Engineer: The target is a DUF6894 domain-containing protein from Bradyrhizobium, possibly just one domain of it, and the binder is a nanobody.

Target sequence: MTRYSFKISNGGDFSDSEELPNDQEAWHQALRTVRDIESTLNPNGGDWSLVVHREGDPLYRIDVRAQKLN

Starting nanobody: QVQLQESGGGLEQAGDSLRLSCAASGLTLSKYNMGWFRQAPGKEREFVAYITASGGFTYYTNSVKGRFTISRDNAKNTVYLQMNSLKPEDTAVYYCARLKYVDFQGLTFEPEYWGQGTQVTVSS

In silico complex, binder last:
Amino acid sequence: MTRYSFKISNGGDFSDSEELPNDQEAWHQALRTVRDIESTLNPNGGDWSLVVHREGDPLYRIDVRAQKLN
Amino acid sequence: QVQLQESGGGLEQAGDSLRLSCAASGLTLSKYNMGWFRQAPGKEREFVAYITASGGFTYYTNSVKGRFTISRDNAKNTVYLQMNSLKPEDTAVYYCARLKYVDFQGLTFEPEYWGQGTQVTVSS
Repeated sequence: MTRYSFKISNGGDFSDSEELPNDQEAWHQALRTVRDIESTLNPNGGDWSLVVHREGDPLYRIDVRAQKLN
Repeated sequence: QVQLQESGGGLEQAGDSLRLSCAASGLTLSKYNMGWFRQAPGKEREFVAYITASGGFTYYTNSVKGRFTISRDNAKNTVYLQMNSLKPEDTAVYYCARLKYVDFQGLTFEPEYWGQGTQVTVSS
């Protein structure tokens, strides 16, 4: 088991950490977390990222951008 | 009609444990991010705990980290708050809420529906 942290890059302290068996499970967790968070339903749109660290070292990044194009 | 019903509150001594439940009707909880909030007398309702729809991401206000655990049971359509090492400052009405989205500016949680609340009182 390895400790992973999941942090929103512009969300202040909004983060969680978890022990997971391997990097593949951390990737699946990152995808589920992004899908669960409702940033695309925010009425103003948004630009944010989920960053995963493995034992303090950066591992994955998922960027989300939602824009109203007039 | 969406309805959230909290239960499990009561009178406890400092150091005790208590588990709150939030049962839903009119919605499938596994589709929604959920939170617990609390309101002490004369204070504004404050965020306590957050859990994503899949259950894979949880977040807590600093004063409860390490003591409280939010969890969910999709088969029972229920969200729980396990409160360990209770302190008098935990005294409040506790509310379950369905959340729409998280506002990353200032890290606020936008509730859509609230329950009626359950009273937790902790004496020293």

Where does it sit?

Analyst: Across a helix and the neighboring strands and loops. Numbering is sequential along each chain, with no antibody scheme. The binder's CDR1 and CDR2 hydrogen-bond to the target's Q29 and D36 on the helix and D16 on a strand, while side chains from CDR2 and CDR3 gather around the target's F14. All structures and binding changes here are computed, not measured. Each variant is compared with the baseline, the best design so far.

Engineer: Do N to H at position 33 and G to E at position 56 tend to improve or spoil binding?

Analyst: They are predicted to spoil it badly. The binder's N33 and G56 hydrogen-bond to the target's D36 and Q29 through backbone atoms. The variant has no reliable pose, so neither mutation can be singled out.

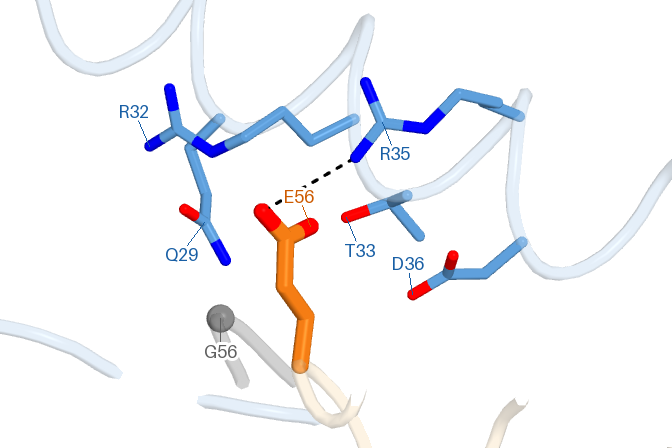
G to E at position 56 near target Q29, R32 and D36, with the old side chain gray, the new one orange and target residues blue. Only one of the repeated predictions is pictured each time, with dashes for its possible hydrogen bonds; the text goes by what most predictions agree on, which may be fewer bonds.

Engineer: My budget only covers improvements. Does N to L at position 33 with L to V at position 107 qualify?

Analyst: It doesn't; predicted binding drops sharply, with no convincing placement. Leucine's side chain cannot make the hydrogen bond to the target's D36, and the shorter valine may not reach the target's F14.

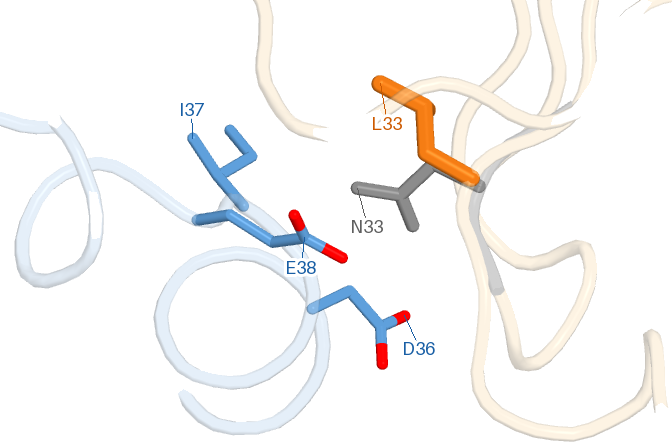
N to L at position 33, overlaid on the earlier pose near target D36 and I37.

Engineer: Would a variant with T to R at position 58 and E to D at position 112 beat the baseline?

Analyst: Most likely, yes, by the prediction, and both mutations carry forward. The binder's R58 keeps threonine's backbone hydrogen bond to the target's D16, packs against that residue, and adds salt bridges to the target's D16 and E18. Position 112 has no lasting contact either way, so charge pairing is the likelier cause, though it isn't isolated. The binder's V102 also gains a backbone hydrogen bond with the target's T40.

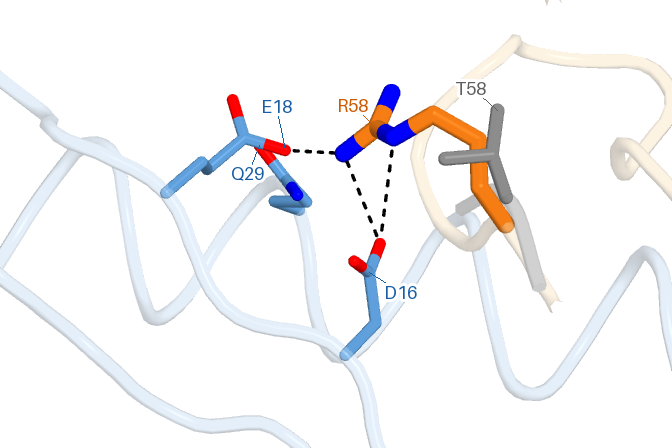
T to R at position 58 with target D16, E18 and Q29.

Engineer: Is S to D at position 54 with F to R at position 57 worth synthesizing for tighter binding?

Analyst: No, it is expected to bind worse. The binder's D54 pairs with the target's R32 but puts a negative charge beside the target's D36, where serine made a hydrogen bond. The binder's R57 pairs with the target's D16 and E18 but gives up phenylalanine's packing on I8, F14 and S15. The pose shifts, and the new salt bridges apparently don't cover the losses.

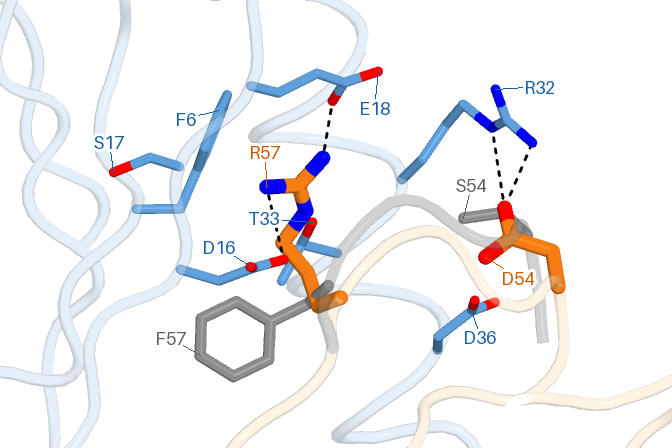
F to R at position 57 and S to D at position 54 with target D16, E18, R32 and D36.

Engineer: Which way does binding move with Y to Q at position 101 and F to L at position 104?

Analyst: Upward in the model, making this the baseline. The binder's Q101 leaves the target's P43 and only grazes T40. Like phenylalanine, the binder's L104 lies against the target's I8, F14 and L41, but it trades I37 for W48. Leucine may fit this hydrophobic patch better, though the mutations share the credit. The binder's framework K65 also gains a salt bridge to the target's D13.

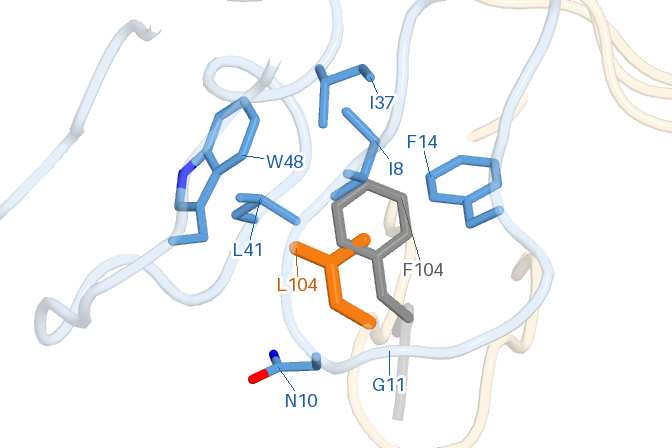
F to L at position 104 among target I8, F14, L41 and W48.

Engineer: Does F to Q at position 57 with L to V at position 104 improve binding?

Analyst: No, predicted binding is far worse, and no dependable pose emerges. Glutamine replaces a ring resting on the target's F6, I8 and F14, while valine shortens the side chain facing the target's L41 and W48. Both plausibly cost hydrophobic packing.

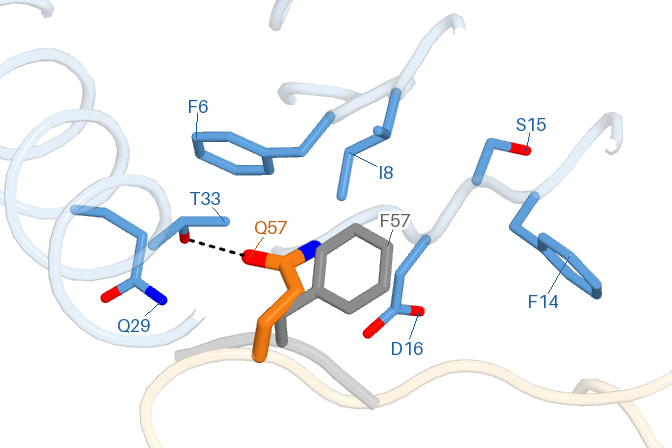
F to Q at position 57 near target F6, I8 and F14.

Engineer: Do G to I at position 56 and R to K at position 58 help or hurt?

Analyst: They hurt greatly in the prediction, leaving the pose uncertain. Branched isoleucine might disturb the backbone bond to the target's Q29. Lysine keeps the charge but may not span the target's D16 and E18 as arginine's broad tip does.

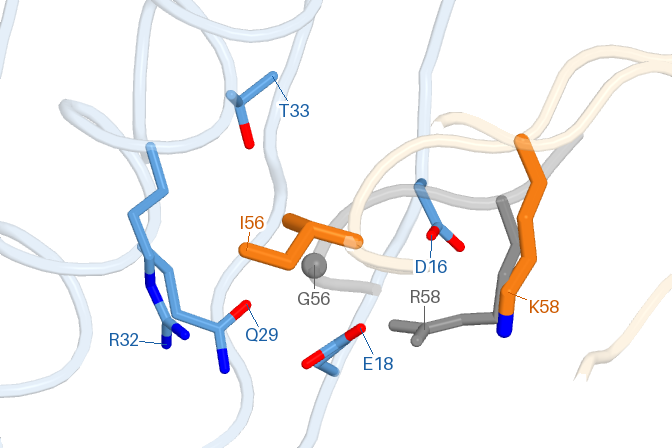
G to I at position 56 and R to K at position 58 near target D16, E18 and Q29.

Engineer: Does G to R at position 56 with L to D at position 104 earn a place in the budget?

Analyst: No; computed binding plunges, and the complex is unresolved. Arginine could be repelled by the target's R32, and aspartate brings a charge to the hydrophobic patch around the target's I8 and W48.

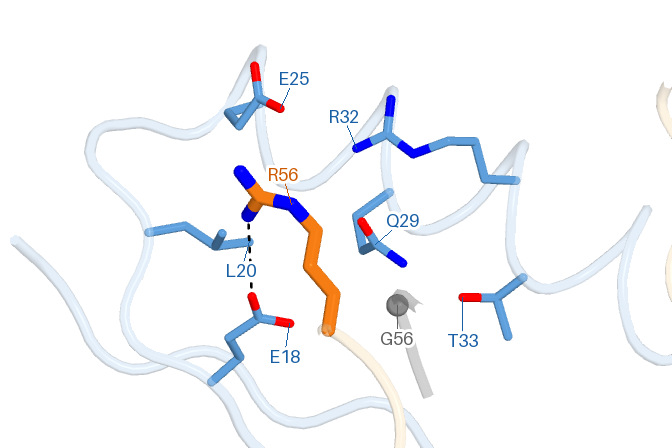
G to R at position 56 near target E25, Q29 and R32.

Engineer: If built, would T to L at position 52 with R back to T at position 58 outdo the baseline?

Analyst: Probably not; it is predicted to fall far short, without a trustworthy pose. Reverting removes the salt bridges to the target's D16 and E18. Yet the starting design docks with threonine there, so leucine crowding the target's D36 may contribute.

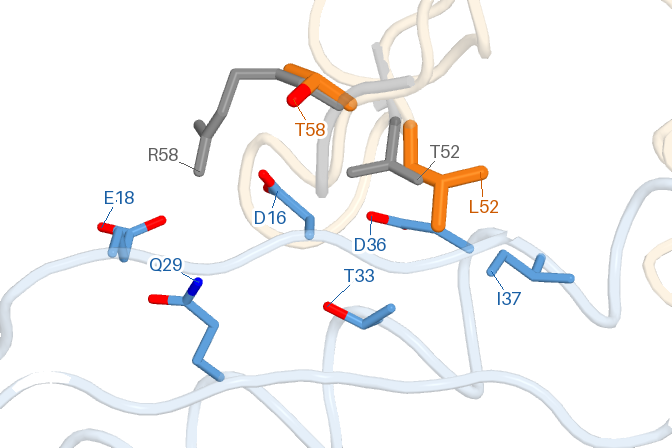
R to T at position 58 and T to L at position 52, overlaid on the earlier pose near target D16, E18 and D36.

Engineer: Is Y to K at position 50 with F to L at position 57 worth making?

Analyst: No, it is expected to bind far worse, and its placement is unclear. Both original rings touch the target's F14, and a charged lysine and a smaller leucine probably cover it poorly.

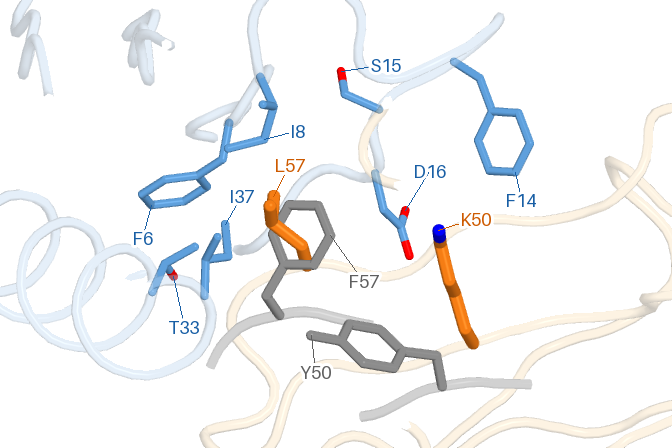
F to L at position 57 and Y to K at position 50 near target F6, F14 and I37.

Engineer: What is the direction of change for R to Q at position 58 with K to Y at position 100?

Analyst: Steeply downward in the prediction, with no settled pose. Neutral glutamine cannot form salt bridges with the target's D16 and E18. The binder's K100 only brushes the target's T40, so the contacts say little about tyrosine there.

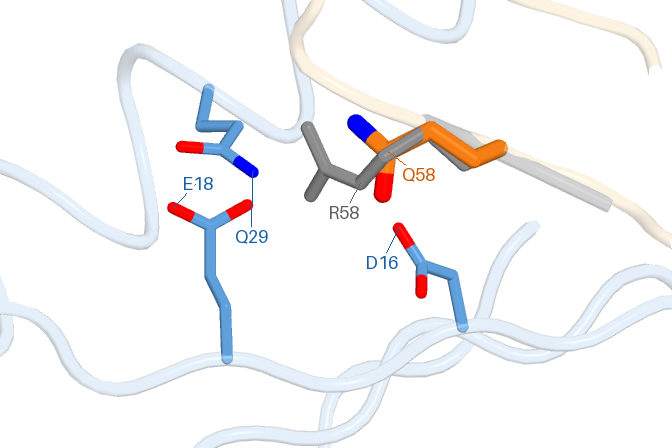
R to Q at position 58, overlaid on the earlier pose near target D16 and E18.

Engineer: Does Y to G at position 50 with L to Y at position 107 improve binding?

Analyst: No, modelled binding is much worse. The binder's Y107 still rests on the target's F14, as leucine did, but glycine at position 50 loses that contact. The binder's K65 also loses its salt bridge to the target's D13. A ring at 107 seemingly cannot replace the one at 50.

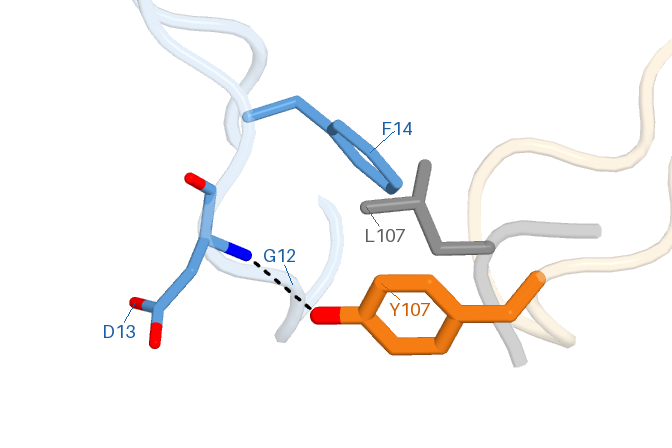
L to Y at position 107 beside target D13 and F14.

Engineer: Do N to D at position 33 and Y to D at position 59 tend to improve or spoil things?

Analyst: They are predicted to spoil binding severely, and no credible pose remains. The binder's Y59 no longer offers a ring to the target's F14, and the new acids may be repelled by the target's D36 and D13.

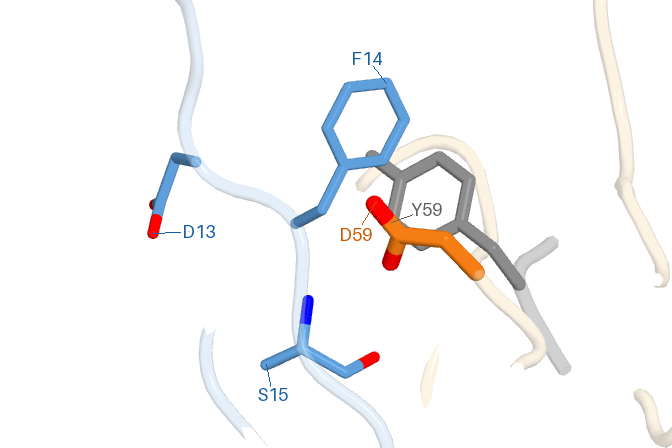
Y to D at position 59 near target D13 and F14.

Engineer: Does L back to F at position 104 with F to L at position 109 qualify as an improvement?

Analyst: It doesn't; predicted binding goes down. The binder's L109 keeps contact with the target's F14, but the pose shifts. The binder's F104 leaves the patch leucine occupied for the target's E38, V64 and A66, and the binder's Y50 loses the target's F14. Phenylalanine fits that patch in earlier designs, so its size alone doesn't explain the move.

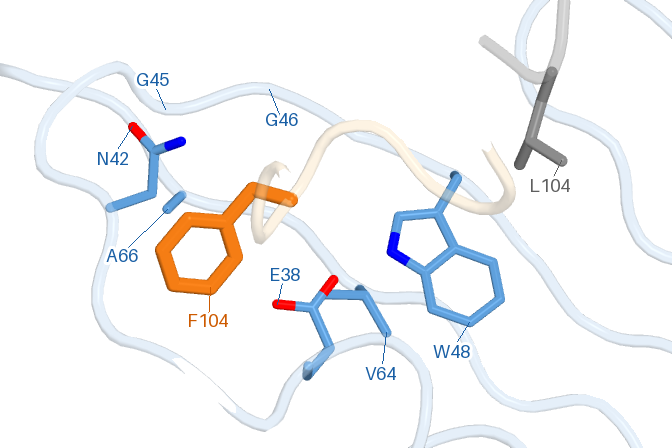
L to F at position 104 near target E38, V64 and A66, with the old binder overlaid on the new pose.

Engineer: Would G to E at position 56 with G to T at position 106 beat the baseline?

Analyst: Most likely, yes; predicted binding improves, and both mutations join the baseline. The binder's E56 retains the backbone bond to the target's Q29, packs against Q29 and R32, and forms a salt bridge with R32. Position 106 has no persistent contact before or after, though it could affect loop shape. The earlier loss with E56 may therefore reflect its histidine partner or the older baseline.

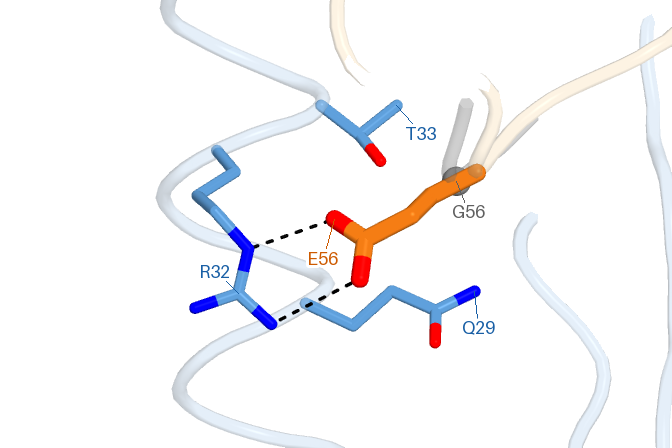
G to E at position 56 with target Q29, R32 and T33.

Engineer: Is N to F at position 33 with V to L at position 102 worth synthesizing?

Analyst: No, it is predicted to bind much worse. The binder's F33 packs against the target's D36, I37 and T40 but loses asparagine's hydrogen bonds to D36 and T40. The binder's L102 touches the target's L41 but loses valine's backbone bond with T40. Added packing seems a poor exchange for those bonds.

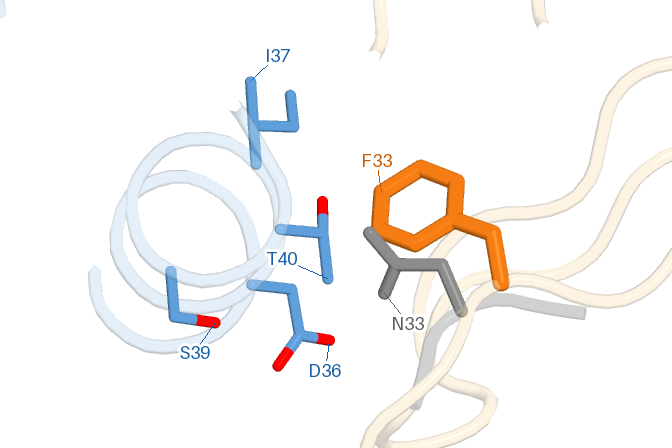
N to F at position 33 with target D36, I37 and T40.

Engineer: Which way does binding go with E to Y at position 56 and R to V at position 58?

Analyst: Far downward in the model, with no clear docking. The mutations remove the charges paired with the target's R32, D16 and E18. The start docks without those charges, so awkward side-chain shapes may matter too.

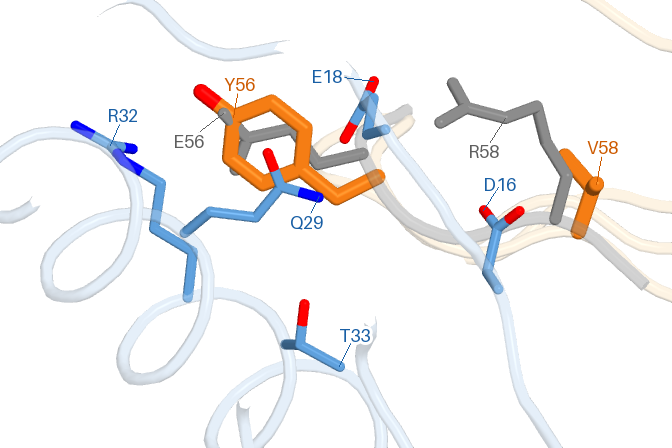
E to Y at position 56 and R to V at position 58 near target D16, E18 and R32.

Engineer: On this baseline, does T to L at position 52 with R to T at position 58 improve binding?

Analyst: No, it is again predicted to be far worse, lacking a reliable pose. The binder's E56 apparently cannot offset losing the salt bridges to the target's D16 and E18 while placing a larger residue against D36.

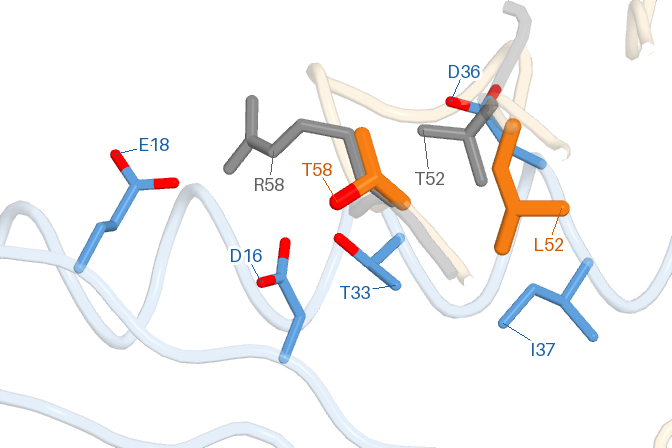
R to T at position 58 and T to L at position 52, overlaid on the earlier pose near target D16, E18 and D36.

Engineer: Which design is best overall?

Analyst: The one carrying E56, R58, Q101, L104, T106 and D112. Its modelled interface is confident, and it is predicted to bind far better than the start.

Final nanobody: QVQLQESGGGLEQAGDSLRLSCAASGLTLSKYNMGWFRQAPGKEREFVAYITASGEFRYYTNSVKGRFTISRDNAKNTVYLQMNSLKPEDTAVYYCARLKQVDLQTLTFEPDYWGQGTQVTVSS

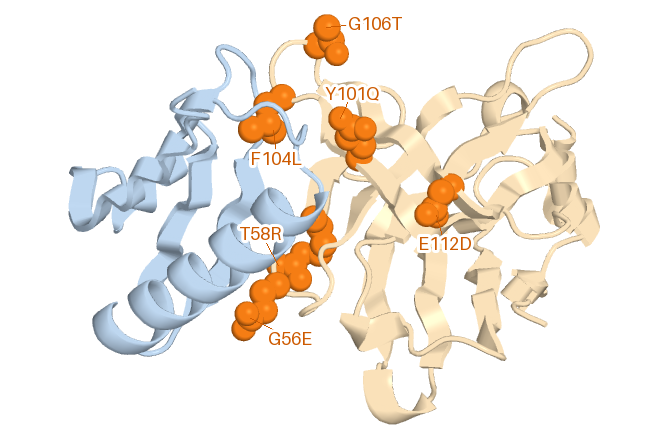
The whole final complex, with the target pale blue, the binder pale orange and side chains that differ from the start as orange spheres.

Engineer: So what does this target want from a binder?

Analyst: The predictions favor a hydrophobic center bordered by matched charges. The binder's Y50, F57, Y59, L107 and F109 surround the target's F14, and the binder's L104 extends to the target's I8, L41 and W48. At the edges, the binder's R58 pairs with the target's D16 and E18, E56 with the target's R32, and K65 with the target's D13. Compact polar residues at binder positions 33, 52 and 54 suit the helix around the target's D36, and the binder's V102 holds the backbone of the target's T40.

They disfavor shrinking or charging the side chains around the target's F14, putting acids or bulky groups beside its D36, and replacing the binder's R58. Because the mutations come in pairs, each single-position preference remains an inference.